Shaping a minibinder for an AA1-like domain

A tryptophan, with its broad ring and hydrogen-bonding nitrogen, is the most distinctive residue of our site. It sits on a strand of the target, an AA1-like domain-containing protein from Pleosporales. Our binder has 68 residues.

Target sequence: MFATKAIFALLPFAFTQISQGAPSPATLTLSEILYHQSEVYSTPAHLATYGGYIDFNLTNSNPAVPGIIHCSAVGMHLTEMFFGEFNYTCASPAGVATNFTYDRPTNGFTLNQTWSEDGRKAYLASGQGSTDLSCKYTSWTNSNWTMGQLYHTENVDCAPGQLVITPEITEISGTYH

Starting binder: MKTKIQIKIYEIDENDFLKLIATYEFYKDSKEARKALQKVHKEVDKALKNGKKPKPVFEIDDEEQIIR

Predicted structure:
């Protein structure tokens, strides 16, 4: 009875198939786009607050930006929240920077993403697009209202959306400083 | 300046009364905010699919403007 130690029948882990594929322009895919807005009245006196969010998953078809990047924005305003002027930052891995804008009236998105492929070359993907969202609108007035309770709410809740953007890709190497 | 956001999810019962179901509190732009928004969205979507009437309400607790 002998246990043979297979000490170093290492499979050659050093081989990697060298891809001959030409890097294509990346596509940016926004998936599971979720929108919510609430308009809340604490009294009949017509002063409302707006609260809401836009939330989605972002992927880049370029392998230099692997994985799913989660993008979201949340806030409150006395007027409509999403009018396209705010630039929001996504949670991106190291070496990748991602930001977006959202314009609720058009359901328009602008995305910008930067990444590095070899430590000296950096790229910017910049693009825009829009998609319709399928939304449910609800309202409610408190028939039992007393001071300190919610008086009236109007809500917008949208089914998940998707958007594919073909961005313009630009080399921005040497500009990291 | 840090902005704290509170999201309260109410439901409206069969008798038209509000019930507070959940409260989420986080600083804007934090990692906790993204996790909280995912939970809020899932709860709202689940409630809507079950024929409920969820009412998320957003409140700001602006720590910069402490009133004494």

Every structure here is predicted, and every verdict on binding is computed from those structures rather than measured. Mutations are always in the binder, and each mutant is compared with the template, the best design so far.

Does Y10M reduce the binder's affinity for the target? Yes, predicted affinity falls sharply. Y10, on the binder's first strand, has no steady target contact, yet with methionine no reliable complex emerges. The contacts do not explain this; perhaps the ring supports the binder's fold.

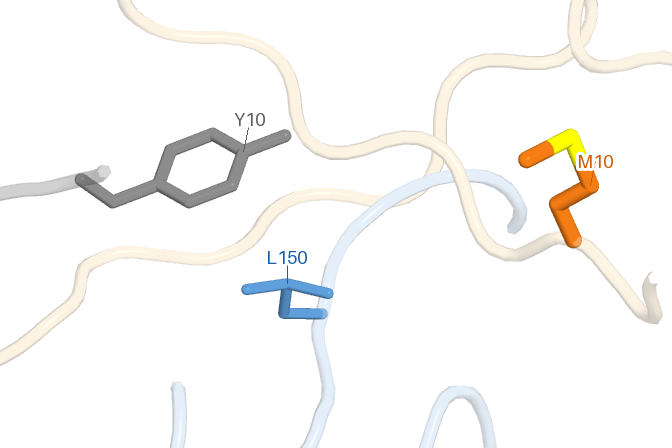
Y10M overlaid on the template's pose near target L150, with old side chains gray, new ones orange and target residues blue. Only one of the repeated predictions is pictured each time, with dashes for its possible hydrogen bonds; the description keeps to bonds found in a majority of the models.

Consider D16K with L37D. Does the pair raise, lower or preserve binding? It lowers predicted binding greatly. On the binder's second strand, D16 hydrogen-bonds to target W140 and S143, while the helix residue L37 packs against target Y53 and V74. Reversing one charge and putting another on a hydrophobic patch could each explain why the mutant finds no settled position.

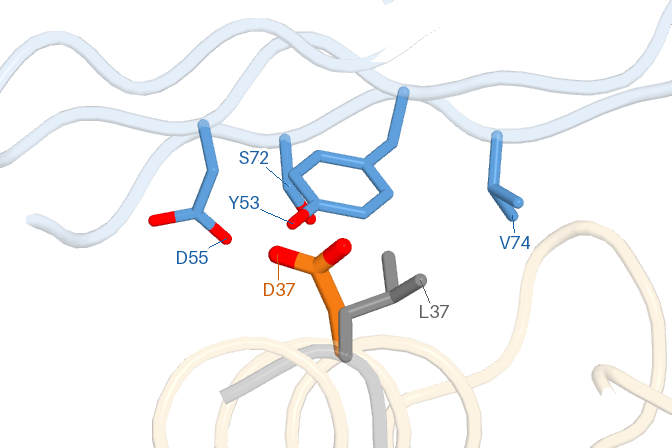
L37D overlaid on the template's pose, with target Y53, D55, S72 and V74.

Could you check whether D16R with F58M gives the target a stronger partner? No, the prediction is a weaker one, with uncertain placement. Arginine cannot accept hydrogen bonds as D16 can. Methionine removes the third-strand ring that lies against target H36, G51, G52, Y53 and M76. Either loss may matter.

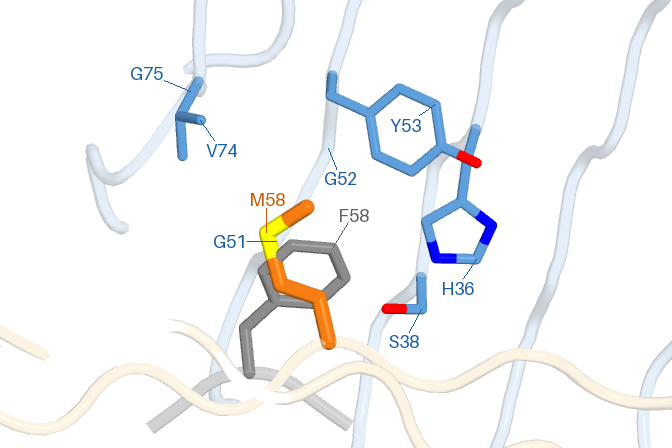
F58M beside target H36, G51, G52 and Y53.

How would you characterise the impact of F58W on the bound state? The modelled bound state is destabilised. Target G51 and G52 have no side chains, letting the binder's phenylalanine approach the backbone closely. Tryptophan yields no dependable pose, suggesting that this spot selects for shape as well as aromaticity.

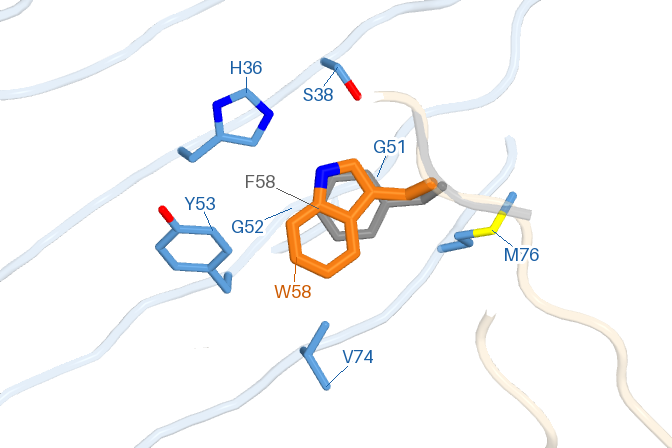
F58W overlaid on the template's pose, with target H36, G51, G52, Y53 and M76.

Identify the impact of L37M with Q38L on binding strength. Predicted strength decreases, and the docking becomes uncertain. In the binder's helix, flexible methionine may fit target Y53 and V74 less snugly than leucine, while Q38, which only grazes target H70, loses its polar tip. We cannot separate the two effects.

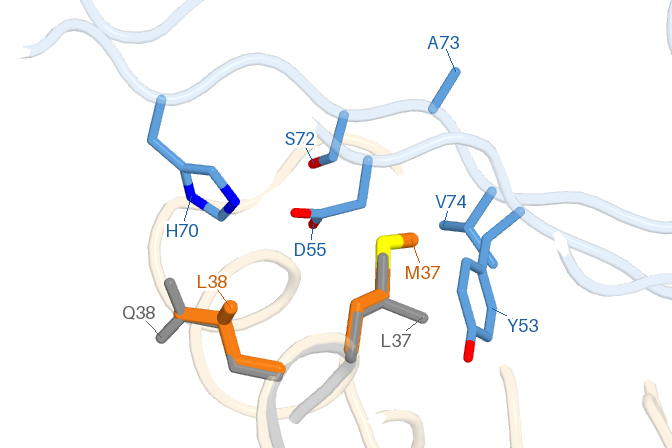
L37M and Q38L overlaid on the template's pose, with target Y53, D55, H70 and V74.

Would the F17Y, L37I mutant bind more weakly than the template, or more strongly? Much more weakly, the prediction says, with no trustworthy pose. Binder F17, on the second strand, has no steady target contact. Isoleucine branches closer to the backbone than leucine, which could disturb the helix or its fit against target Y53 and V74, though F17Y may share the blame.

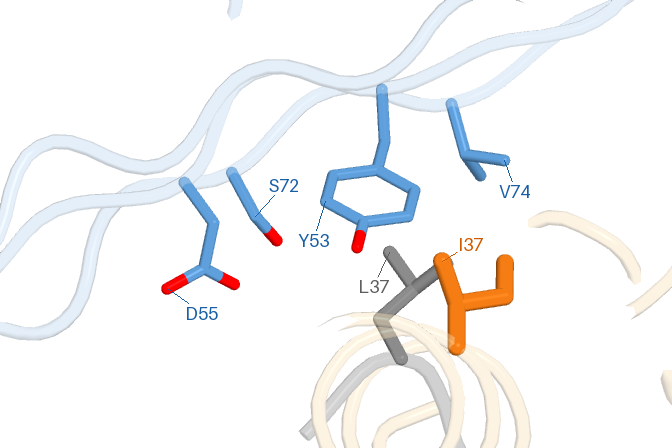
L37I overlaid on the template's pose, with target Y53, S72 and V74.

Does I12L reduce affinity? Yes, computed affinity decreases. I12, on the binder's first strand, rests against target W140, and with leucine the complex is no longer well defined. Since the two side chains are equal in size, branching may matter, either for meeting the ring or for holding the strand.

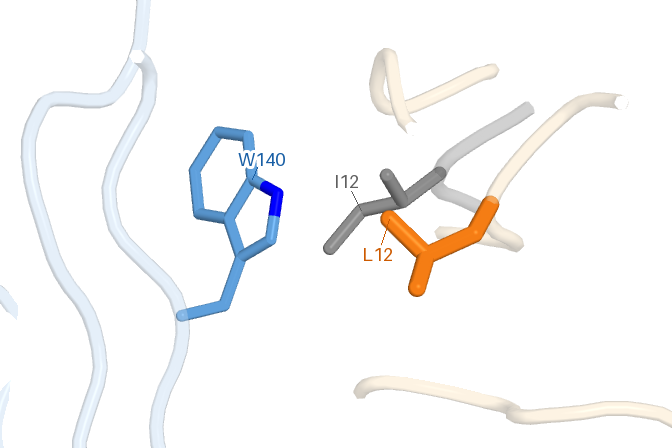
I12L beside target W140.

Consider L18Y. Does it raise, lower or preserve binding? It lowers predicted binding. From the binder's second strand, L18 packs against target W140 and L150. Tyrosine gives no convincing placement, perhaps because its longer, polar-tipped ring is awkward in this hydrophobic spot.

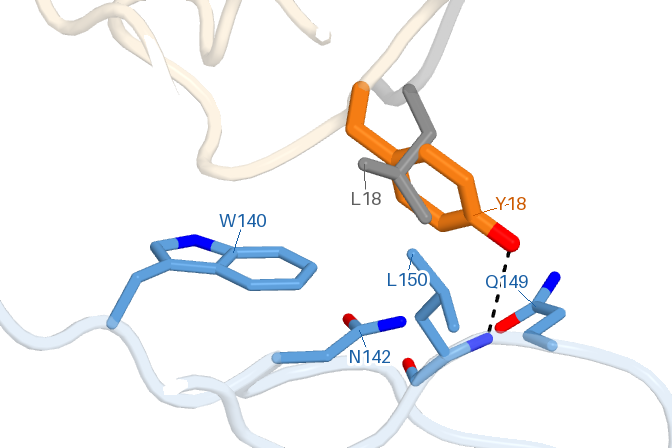
L18Y with target W140, N142, Q149 and L150.

Could you check whether K28R makes a stronger partner? No, it is expected to be weaker, and its pose is doubtful. K28 lies in a binder loop and only brushes target V74. Arginine keeps the positive charge, and so faint a contact does not explain the loss.

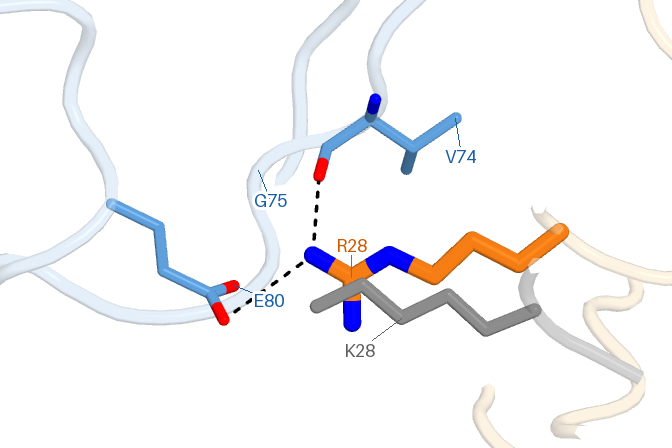
K28R near target V74, G75 and E80.

How does K28N with R34L affect the bound state? It is destabilised in the model, leaving the binder's position unresolved. The binder loop loses its lysine, and the helix loses an arginine that lies against target H70. Leucine may suit that polar neighbour poorly, but neither mutation is isolated.

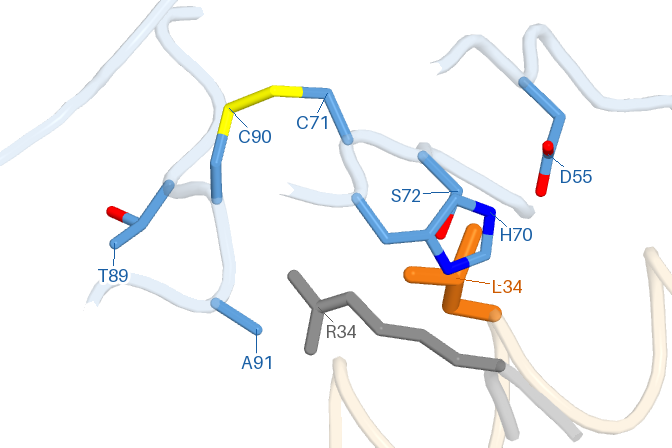
R34L overlaid on the template's pose, with target D55, H70 and S72.

Identify the impact of F17I with K28G on binding strength. Computed strength decreases, and no clear arrangement forms. Binder F17 makes no lasting target contact and K28 hardly reaches target V74, so contacts offer little explanation. Losing a ring and loosening a loop might unsettle the binder itself.

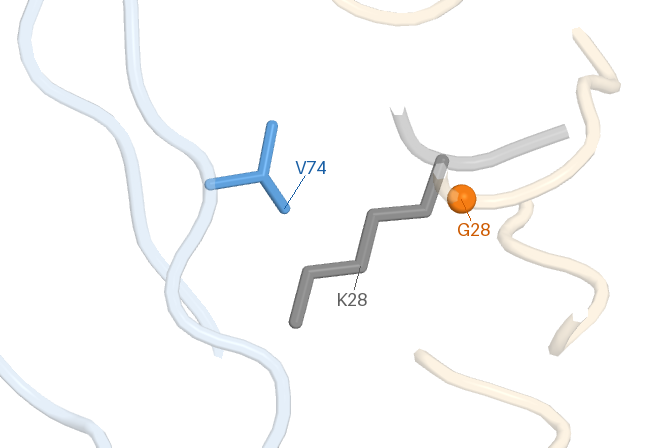
K28G near target V74.

Would the I12V, E59G mutant bind more weakly or more strongly? More weakly, most likely, as the model cannot place it securely. Valine shortens the binder side chain that meets target W140. E59 only skims target M76, but glycine could loosen the third strand right beside binder F58. Either could contribute.

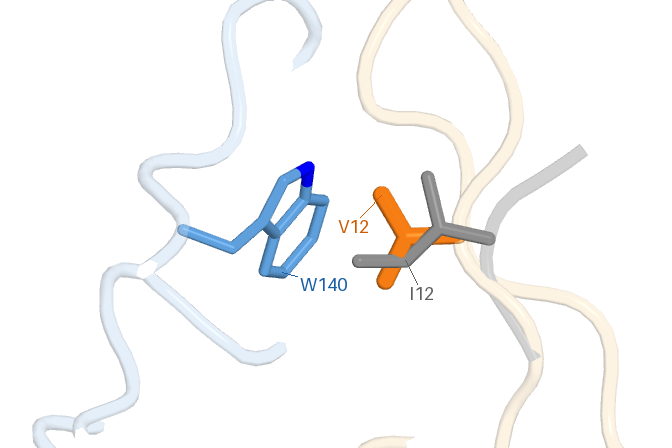
I12V overlaid on the template's pose beside target W140.

Does H41W with V44K reduce affinity? Yes, predicted affinity decreases, with no firm pose. In the binder's helix, H41 packs on target L34 and Y53 and hydrogen-bonds to the latter; tryptophan may be too bulky there. V44, at the edge of contact with target D157, meanwhile becomes long and charged.

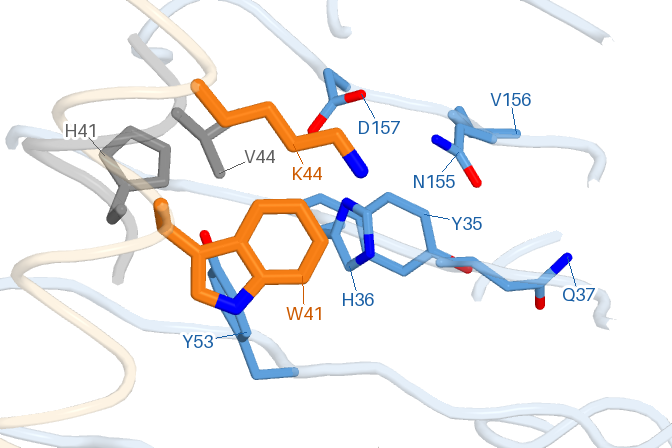
H41W and V44K overlaid on the template's pose, with target H36, Y53, N155 and D157.

Now consider V44K alone. Does it raise, lower or preserve binding? It lowers predicted binding steeply. Lysine might seem a natural partner for target D157, but no credible complex forms. Perhaps the valine helps pack the binder's helix. The contacts do not explain why the drop is smaller with H41W present.

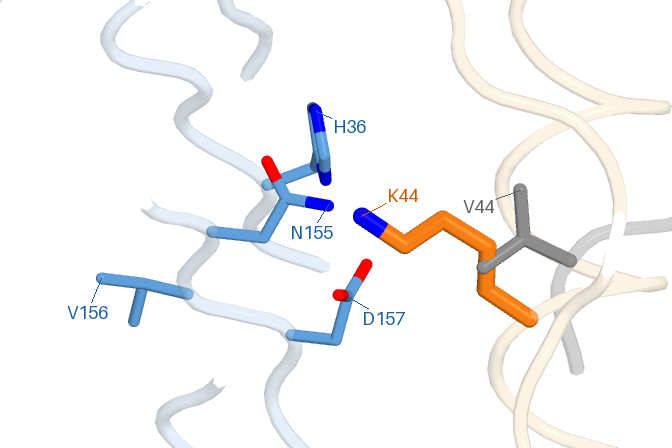
V44K overlaid on the template's pose, with target H36, N155 and D157.

Could you check whether A33Q with I60H gives the target a stronger partner? Yes, a far stronger one in the prediction. Binder A33, in the helix, has no steady contact, whereas glutamine reaches out to hydrogen-bond with target S72 and pack on V74. On the binder's third strand, H60 meets target M76 as isoleucine does.

Elsewhere, binder K28 gains a salt bridge to target E80, and binder R34 a hydrogen bond to target H70. Binder H41 loses its contacts with target Y53, and binder P54 its backbone hydrogen bond to target N155. The glutamine's reach is a plausible reason for the gain, but credit belongs to the pair. Both mutations enter the template.

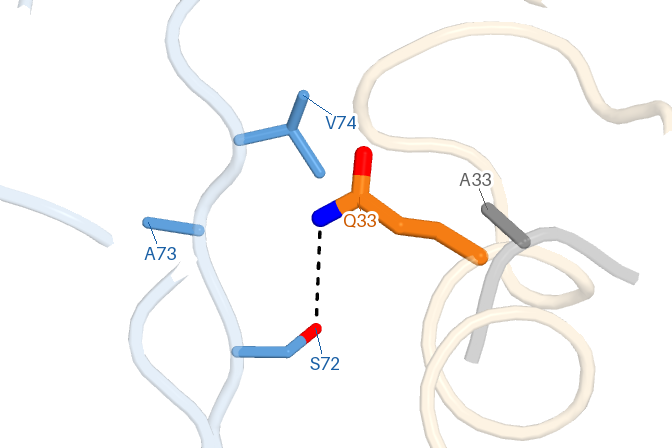
A33Q with target S72, A73 and V74.

How would you characterise the impact of K55E on the bound state? The modelled bound state is greatly stabilised. In this template, K55 on the binder's third strand leans on target W140. Glutamate instead hydrogen-bonds to target T153 and N155 and packs on T153. Its carboxylate can accept bonds from their hydroxyl and amide groups, which probably outweighs the lost packing, including binder Y10 on target L150 and binder V57 on target V40. The template takes up K55E.

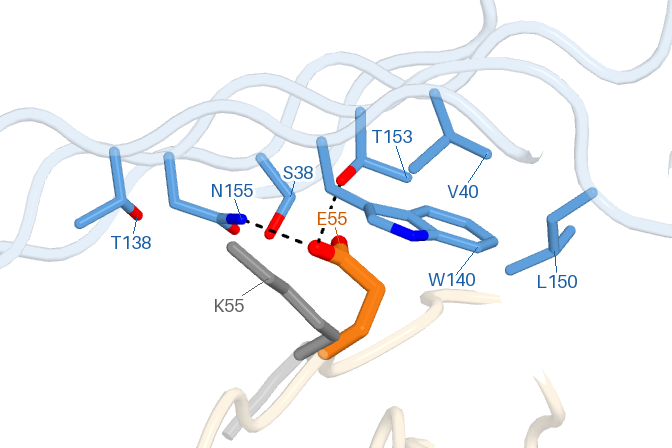
K55E with target W140, T153 and N155.

Identify the impact of R34H with Q38H on binding strength. Predicted strength increases. In this template, binder R34 packs on target D55 and H70, forms a salt bridge with D55 and hydrogen-bonds to target N57. Histidine gives up the salt bridge and the N57 bond, but hydrogen-bonds to D55 and H70 while still packing on H70. One helical turn along, binder Q38 scarcely meets target D55, whereas H38 hydrogen-bonds to it and packs on target L34. Compact rings that combine packing with hydrogen bonding appear to suit this patch, although neither is tested alone. Both are kept.

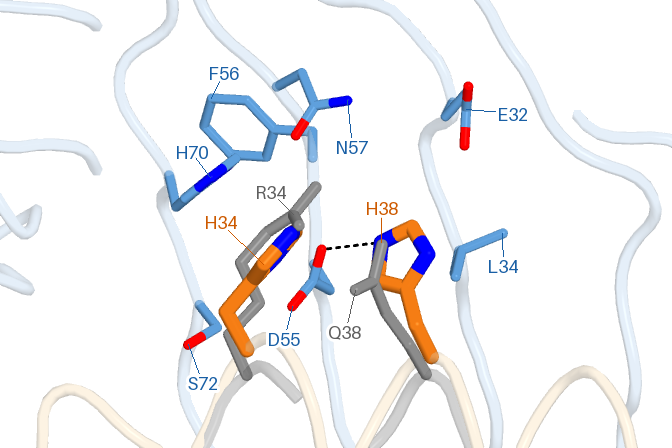
R34H and Q38H with target L34, D55, N57 and H70.

The best design overall therefore carries A33Q, R34H, Q38H, K55E and I60H. It is predicted to bind far better than the start, with a confidently modelled interface.

Final binder: MKTKIQIKIYEIDENDFLKLIATYEFYKDSKEQHKALHKVHKEVDKALKNGKKPEPVFEHDDEEQIIR

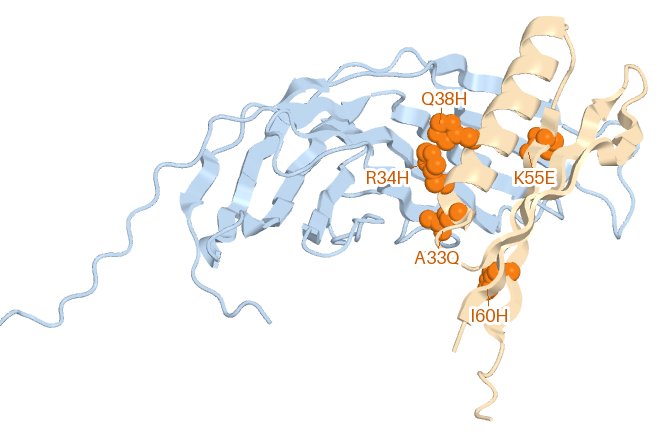
The final complex, with the target pale blue, the binder pale orange and the changed side chains as orange spheres.

So what does this target want? The predictions favor a closely fitted hydrophobic centre: binder F58 over target G51, G52 and their neighbours, L37 against target Y53 and V74, and I5 and F26 also on V74. Binder P56 rests on target H36, with a backbone hydrogen bond to target S38. Around target W140, they favor aliphatic side chains at binder I12 and L18, with D16 hydrogen-bonding to W140 and S143.

Around that centre, they favor polar side chains that both pack and hydrogen-bond: binder E55 for target T153 and N155, Q33 for target S72, and H34 and H38 for the patch around target D55. Q33 is supported only together with H60, which lies on target M76, and H34 and H38 only as a pair.

They disfavor larger rings at binder positions 18 and 58, and even leucine at 12. Positive charge at binder 16 and replacements for L37 also fare poorly, though only in combinations. Finally, little contact does not mean freedom to mutate: Y10M, K28R and V44K each weaken predicted binding on their own.